Interviewer: A tryptophan on a strand of PilZ, a bacterial pilus assembly protein, marks this site, with a valine and several basic residues nearby.

The target sequence is MDEKRDEFRSRVLKAATIRFGNGGAISCVVRNMSSRGAALDVESSLDIPDKFELVIDRDGGRYQCHLVWRKATRIGARFQPGAK

The starting design, a 94-residue minibinder, is SVDYAKLSKNQLAKAIRRFVKASGLGKDNDFEKWLNENVDFDGDISEETLNLVLDGSALVFQDVLSNLKEYKASPKIAASIRLIIARIKVLLAQ

Predicted structure:
């Protein structure tokens, strides 16, 4: 099995939802995505917690995320492997 | 200029911290805070923590390369970032 390369494949705007453990949800747009993480456009990064679930609206893909960086309207998060 | 291709994980993590400080790329984001919260740079750094730092750094640096004008990243800064990302990919593939 060949070694995989981790890089962004394309800048595809995907509607998605950030879901919180307290039941809250925020709409976002996936700007860039790889096997390791994503950059997300949000209306405001202010109240986004360090841990959240990202759900891709169209295909239902679910990603357990840990926040790495935030700007006013964009955040970067890394994906945890599935079971956590 | 730093030769990133020769750095160990520990050396690269420390070089990244210095680079973020010197470049000012963290002015409008909280990545430097994230680094300091996840790493005791004055102590021994576990392999797991080094992998976390390198992985997180690749995420922010990829955002910089995708938004060079927003970050006001000079060509020299962008070139350094590409070298850092290339080294991260090598180290995390081990």
């Amino acid at each position: 099995m060949d070694e995989k390369r981790d890089e962004f494949r394309s800048r595809v705007l995907k509607a998605a939802t950030i879901r919180f453990g307290n039941g809250g949800a925020i709409s976002c747009v996936v700007r860039n995505m790889s096997s390791r993480g994503a950059a997300l456009d949000v209306e405001s990064s202010l109240d986004i917690p360090d841990k959240f679930e990202l759900v891709i609206d169209r295909d239902g893909g679910r990603y357990q995320c840990h926040l790495v960086w935030r700007k006013a309207t964009r955040i970067g998060a890394r994906f945890q492997p599935g079971a956590k | 200029s730093v030769d990133y291709a020769k750095l160990s994980k520990n050396q690269l993590a420390k070089a990244i911290r210095r680079f973020v400080k010197a470049s000012g790329l963290g002015k409008d984001n909280d990545f430097e805070k994230w680094l300091n919260e996840n790493v005791d740079f004055d102590g021994d750094i576990s392999e797991e923590t080094l992998n976390l730092v390198l992985d997180g750094s690749a995420l922010v640096f990829q955002d910089v390369l995708s938004n060079l004008k927003e970050y006001k990243a000079s060509p020299k800064i962008a070139a350094s970032i590409r070298l850092i990302i290339a080294r991260i990919k090598v180290l995390l593939a081990q």

Designer: That residue is the target's Trp69, and the binder's third helix lies against it. Every structure and binding effect here is inferred by computation rather than observed.

Interviewer: What happens with Asn29 to Val, in a binder loop?

Designer: This candidate is expected to be a much weaker binder than the start. Asn29 only grazes the target's Arg70 and Lys71, whereas valine rests against Trp69 and Lys71 and forms a backbone hydrogen bond with Arg70. The binder's neighbouring Asp30 loses its salt bridge, packing and a hydrogen bond with Arg70, which may outweigh those gains.

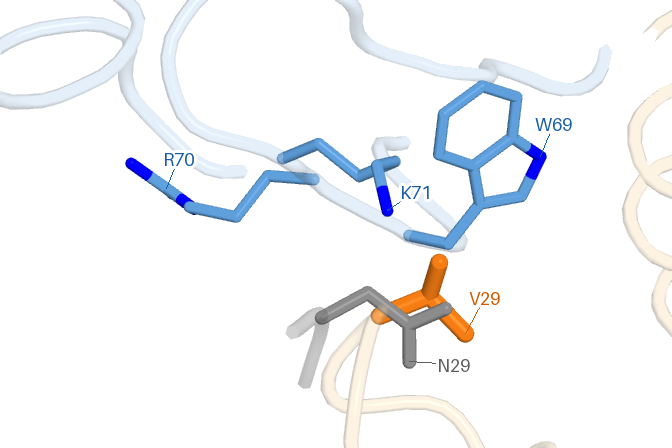
Asn29 to Val, with the old side chain gray, the new one orange, and the target's Trp69, Arg70 and Lys71 blue. Here and below, any dashes link polar atoms that lie close in one sampled model; the text goes by what most predictions agree on, which may be fewer bonds.

Interviewer: And Asp63 to Ala, on the binder's third helix?

Designer: A far weaker binder is expected. Asp63 lies against the target's Trp69 and Arg74 and pairs with the arginine's positive charge. Alanine cannot make that salt bridge, a plausible cause, though the candidate has no reliably modelled placement.

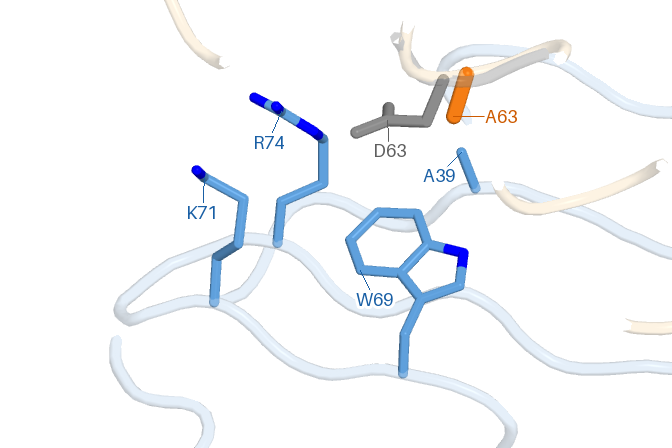
Asp63 to Ala, laid onto the starting pose, with the target's Ala39, Trp69, Lys71 and Arg74.

Interviewer: What about Glu70 to Gln, in the loop after that helix?

Designer: It too should be a much weaker binder than the start. Glu70 forms salt bridges with the target's Lys71 and Arg74. Glutamine is similar in size but neutral, which suggests the charge matters, although its own contacts are uncertain.

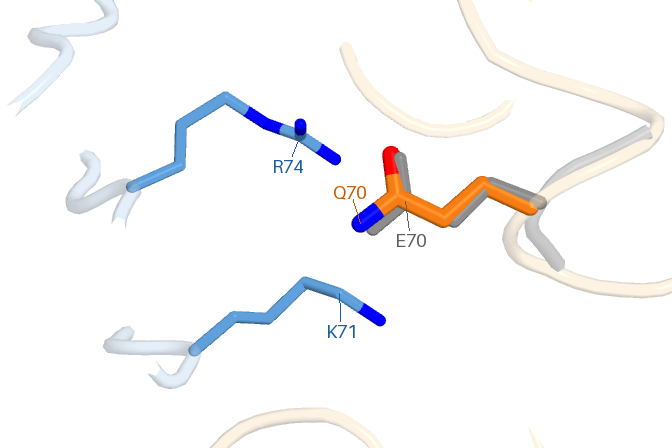
Glu70 to Gln, laid onto the starting pose, with the target's Lys71 and Arg74.

Interviewer: How does Trp34 to Phe fare, on the binder's second helix?

Designer: The prediction is a far weaker binder. Trp34 touches the target's Val68 and hydrogen-bonds to the backbone of Leu67. Phenylalanine is smaller and lacks the ring nitrogen that donates the bond. Either difference could matter, and no dependable pose separates them.

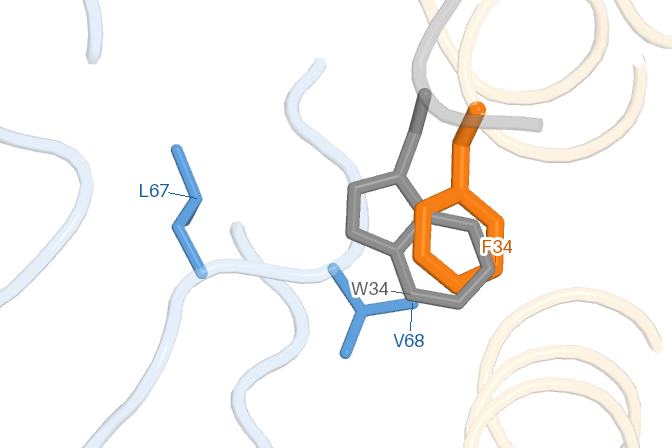
Trp34 to Phe, with the target's Leu67 and Val68.

Interviewer: And Val60 to Phe, on the binder's third helix?

Designer: This is expected to be a much stronger binder, and it becomes the current lead. Both side chains meet the target's Trp69, but an aromatic ring probably covers the broad indole better than a short valine. The gain comes despite the binder's Gln62 leaving the target's Phe8.

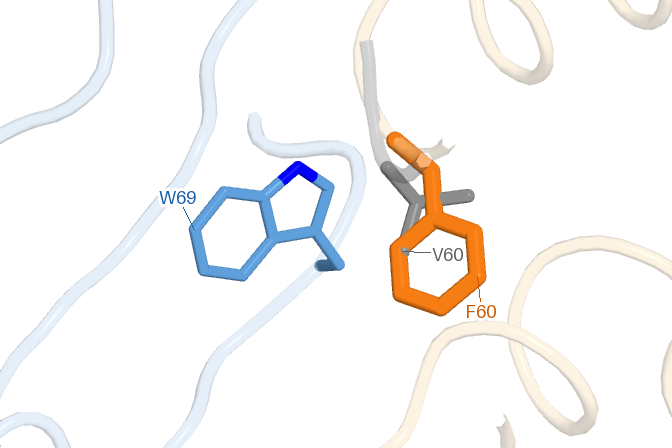
Val60 to Phe, with the target's Trp69.

Interviewer: With Phe60 carried forward, what does Asp30 to Gly do in the binder's loop?

Designer: It is predicted to make a weaker binder. Asp30 holds the target's Arg70 through backbone hydrogen bonds, packing and a salt bridge, while glycine merely brushes Val68. The pose shifts, and the binder's Asn29 takes over the backbone pairing. The binder's Phe31 also leaves Trp69, and its Trp34 loses the bond to Leu67, so the cost may extend beyond the loop.

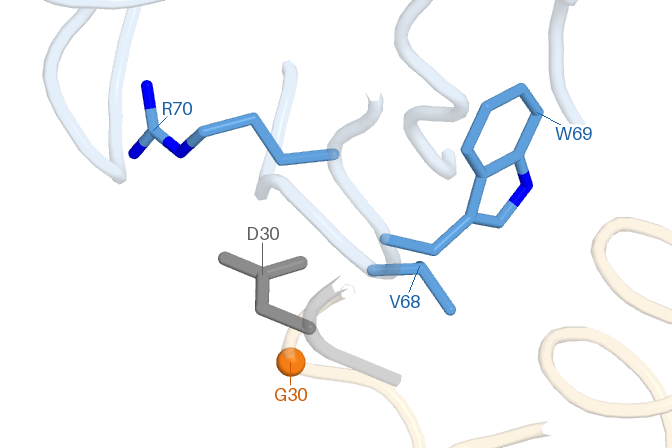
Asp30 to Gly, with the target's Val68, Trp69 and Arg70.

Interviewer: What about Asp30 to Gln?

Designer: Again, a weaker binder than the current lead is expected. Glutamine only skims the target's Asp50, Leu67, Val68 and Arg70, and the binder's Phe31 and Trp34 suffer the same losses. A neutral polar side chain apparently cannot replace the aspartate.

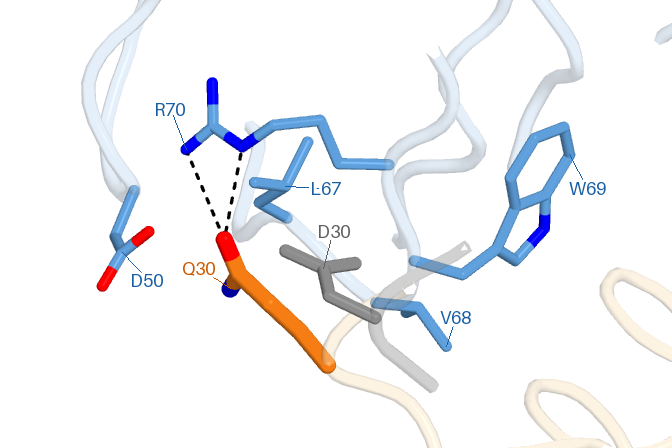
Asp30 to Gln, with the target's Asp50, Leu67, Val68, Trp69 and Arg70.

Interviewer: And next door in the binder, Asn29 to Asp?

Designer: That candidate is modelled as a much weaker binder. Asp29 touches the target's Lys71 and pairs with the backbone of Arg70, while the binder's Asp30 loses its hydrogen bonds there and Phe31 leaves Trp69. As with valine, the new contacts seem to come at the neighbour's expense.

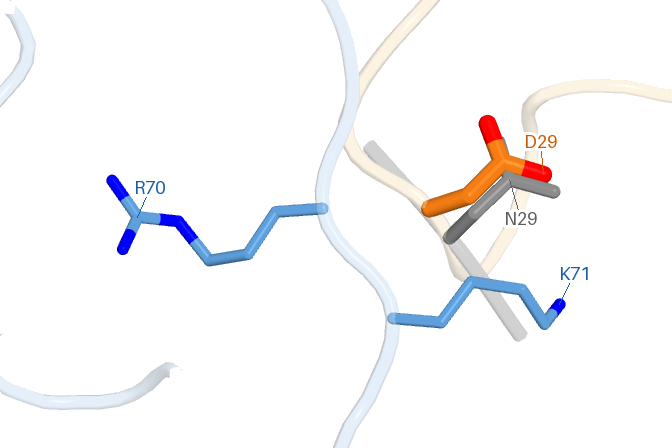
Asn29 to Asp, with the target's Arg70 and Lys71.

Interviewer: What comes of Leu52 to Val, on the binder's third helix?

Designer: Predicted binding is about the same, so the current lead stays. Both residues lean on the target's Arg78, and the shorter hydrophobic side chain appears sufficient.

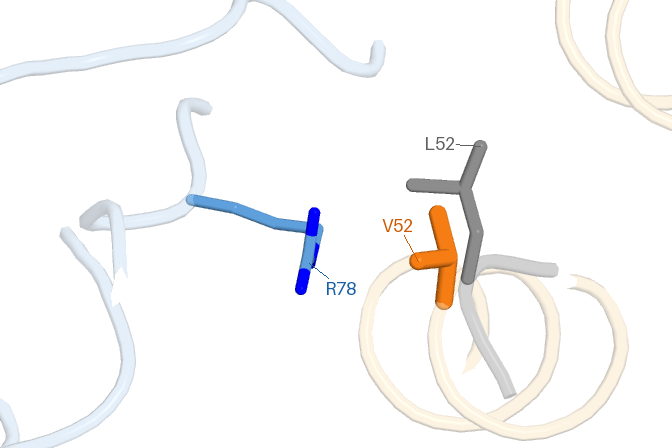
Leu52 to Val, with the target's Arg78.

Interviewer: And Arg82 to Lys, on the binder's fourth helix?

Designer: No real change is expected, and it is not kept. The substitution preserves the charge, and neither residue makes lasting contact with the target.

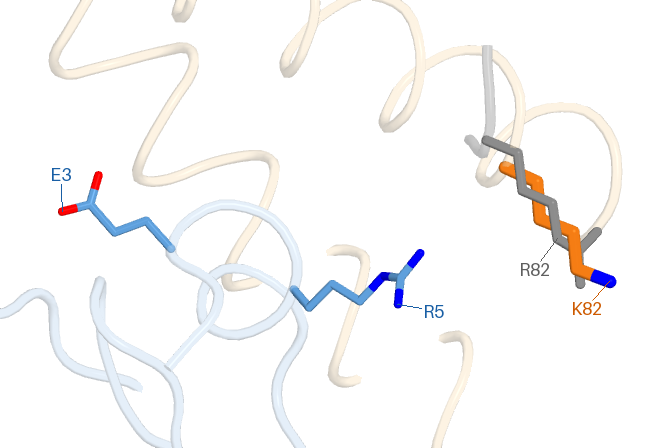
Arg82 to Lys, with the target's Glu3 and Arg5.

Interviewer: How about Leu59 to Thr, on the binder's third helix?

Designer: A weaker binder is predicted. Leucine covers the target's Gly37, Val68, Gly76 and Ala77, a largely nonpolar patch. Threonine instead hydrogen-bonds to Trp69, and the binder's Asp55 loses its salt bridge to the target's Arg78. In this pose, the new bond seems not to repay those losses.

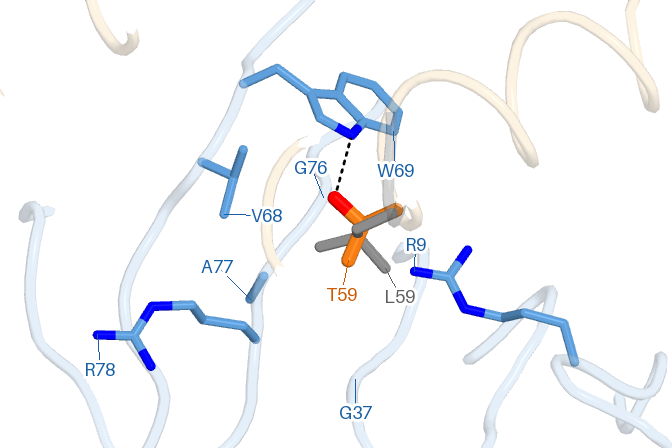
Leu59 to Thr, with target residues including Gly37, Val68, Trp69, Gly76 and Ala77.

Interviewer: What does Tyr71 to Glu do, in the binder loop after that helix?

Designer: It is expected to give a weaker binder. Tyrosine rests against the target's Lys71, whereas glutamate forms salt bridges with Lys71 and Arg74. The binder's Asp63 also picks up Lys71, but its Glu70 loses that partner, so the added acid may simply compete for charges already paired.

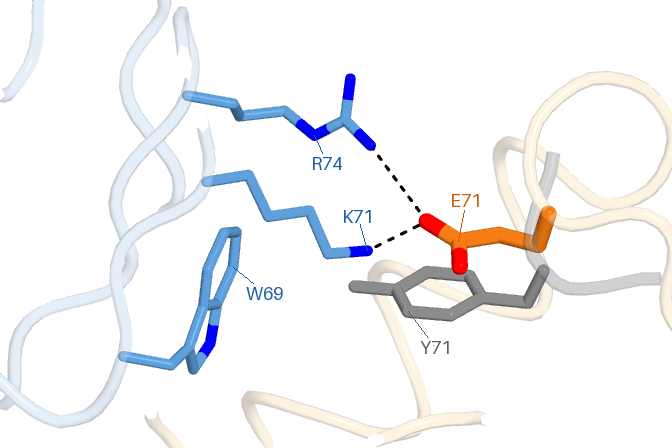
Tyr71 to Glu, with the target's Trp69, Lys71 and Arg74.

Interviewer: And Phe31 to Gln, on the binder's second helix?

Designer: The expectation is a far weaker binder. In the current lead, Phe31 nestles against the target's Val68 and Trp69. A polar amide probably suits that hydrophobic surface poorly, though this candidate cannot be placed with confidence.

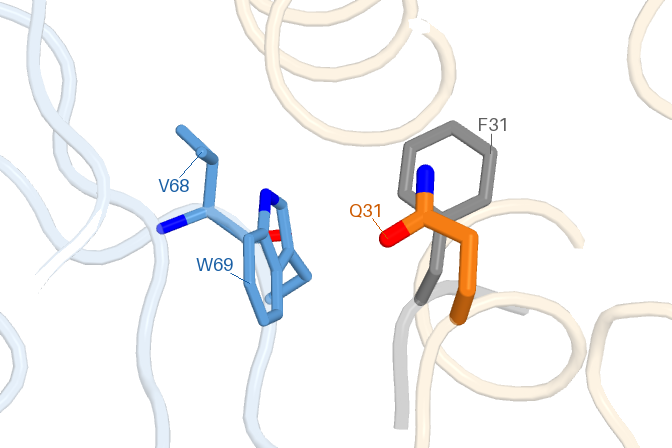
Phe31 to Gln, with the target's Val68 and Trp69.

Interviewer: What about the binder's Asp30 to Glu?

Designer: This is predicted to be a weaker binder. Glutamate keeps the salt bridge and packing with the target's Arg70, but gives up the backbone bonds and approaches the like charge of the target's Asp50. The pose shifts. All three replacements cost the binder the same Phe31 and Trp34 contacts, suggesting that this arrangement depends on aspartate's particular fit, beyond its charge.

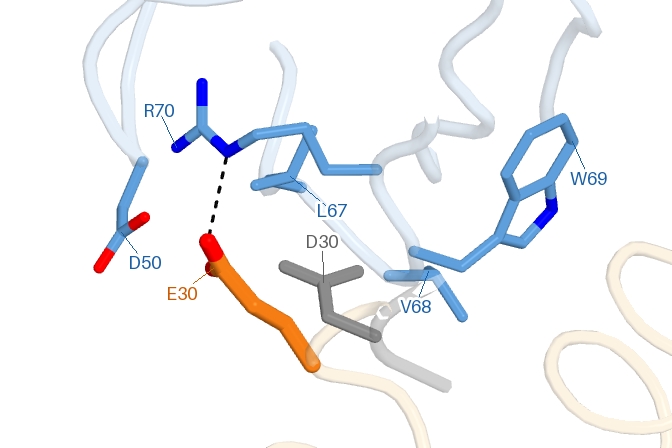
Asp30 to Glu, with the target's Asp50, Leu67, Val68, Trp69 and Arg70.

Interviewer: How does Gly56 to Gln fare, on the binder's third helix?

Designer: It is expected to be a stronger binder and becomes the current lead. Glycine hardly reaches the target's Val68 and Arg78, while glutamine lies along Arg78 and hydrogen-bonds to the backbone of Arg36. The pose shifts too: the binder's Asp28 pairs with the target's Lys71, and its Asn29 meets Trp69 and replaces Asp30 on the backbone of Arg70. Glutamine's reach and this rearrangement may both contribute.

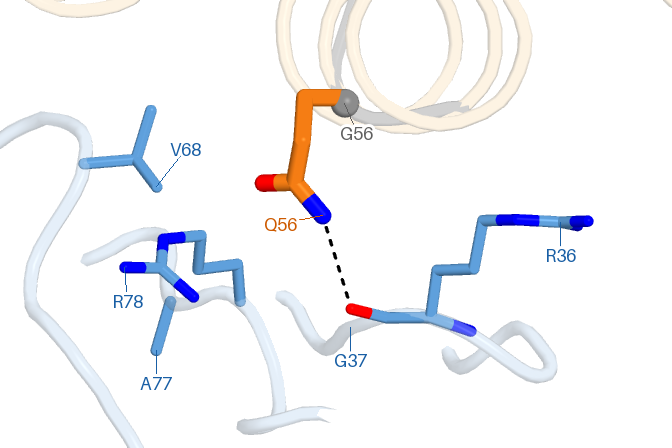
Gly56 to Gln, with the old binder laid onto the new pose beside the target's Arg36, Gly37, Val68, Ala77 and Arg78.

Interviewer: With Gln56 and Phe60 carried forward, what about the binder's Leu59 to Ser?

Designer: Expected binding is essentially unchanged, so leucine stays. It now sits against the target's Asn32, Gly37 and Ala38, whereas serine hydrogen-bonds to Arg9 and Trp69. The binder's Asp55 gains a salt bridge to Arg9, while its Gln56 loses the bond to Arg36 and its Asp28 parts from Lys71. These trades may balance. Threonine's result comes from a different lead and pose, so the two are not directly comparable.

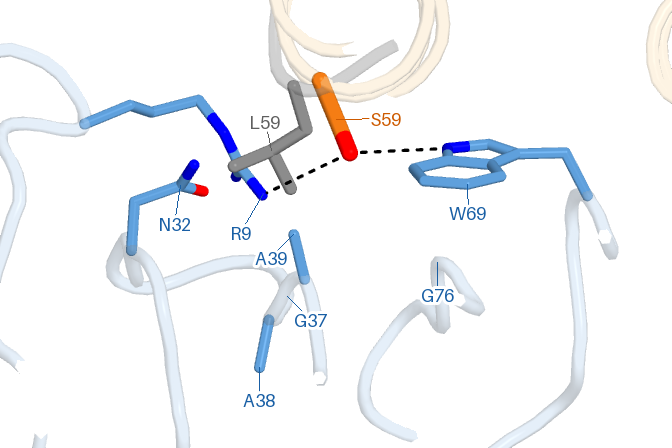
Leu59 to Ser, with target residues including Arg9, Asn32, Gly37, Ala38 and Trp69.

Interviewer: Which candidate is best overall?

Designer: The one combining Val60 to Phe with Gly56 to Gln. It is expected to be a much stronger binder than the start, with a confidently modelled interface.

Its sequence is SVDYAKLSKNQLAKAIRRFVKASGLGKDNDFEKWLNENVDFDGDISEETLNLVLDQSALFFQDVLSNLKEYKASPKIAASIRLIIARIKVLLAQ

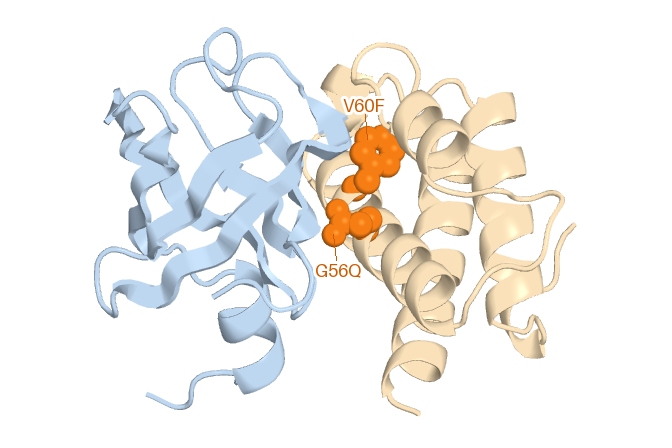
The final complex, with the target pale blue, the binder pale orange, and the substituted Gln56 and Phe60 as orange spheres.

Interviewer: So what does this target want from a binder?

Designer: The predictions favor aromatic side chains over the target's Val68 and Trp69, supplied by the binder's Phe31, Trp34 and Phe60. They favor acids at binder positions 63 and 70, facing the basic patch of Lys71 and Arg74, with tyrosine rather than another acid at binder position 71. At position 56, they prefer a glutamine that reaches the target's Arg36 and Arg78.

Binder positions 52 and 82 tolerate conservative substitutions, while tolerance at 59 may depend on the pose. In the loop facing the target's Arg70, the predictions favor keeping Asn29 and Asp30, although those comparisons precede the rearrangement that comes with Gln56. Above all, they argue against replacing Asn29, trimming the aromatic cluster or neutralizing Asp63 and Glu70.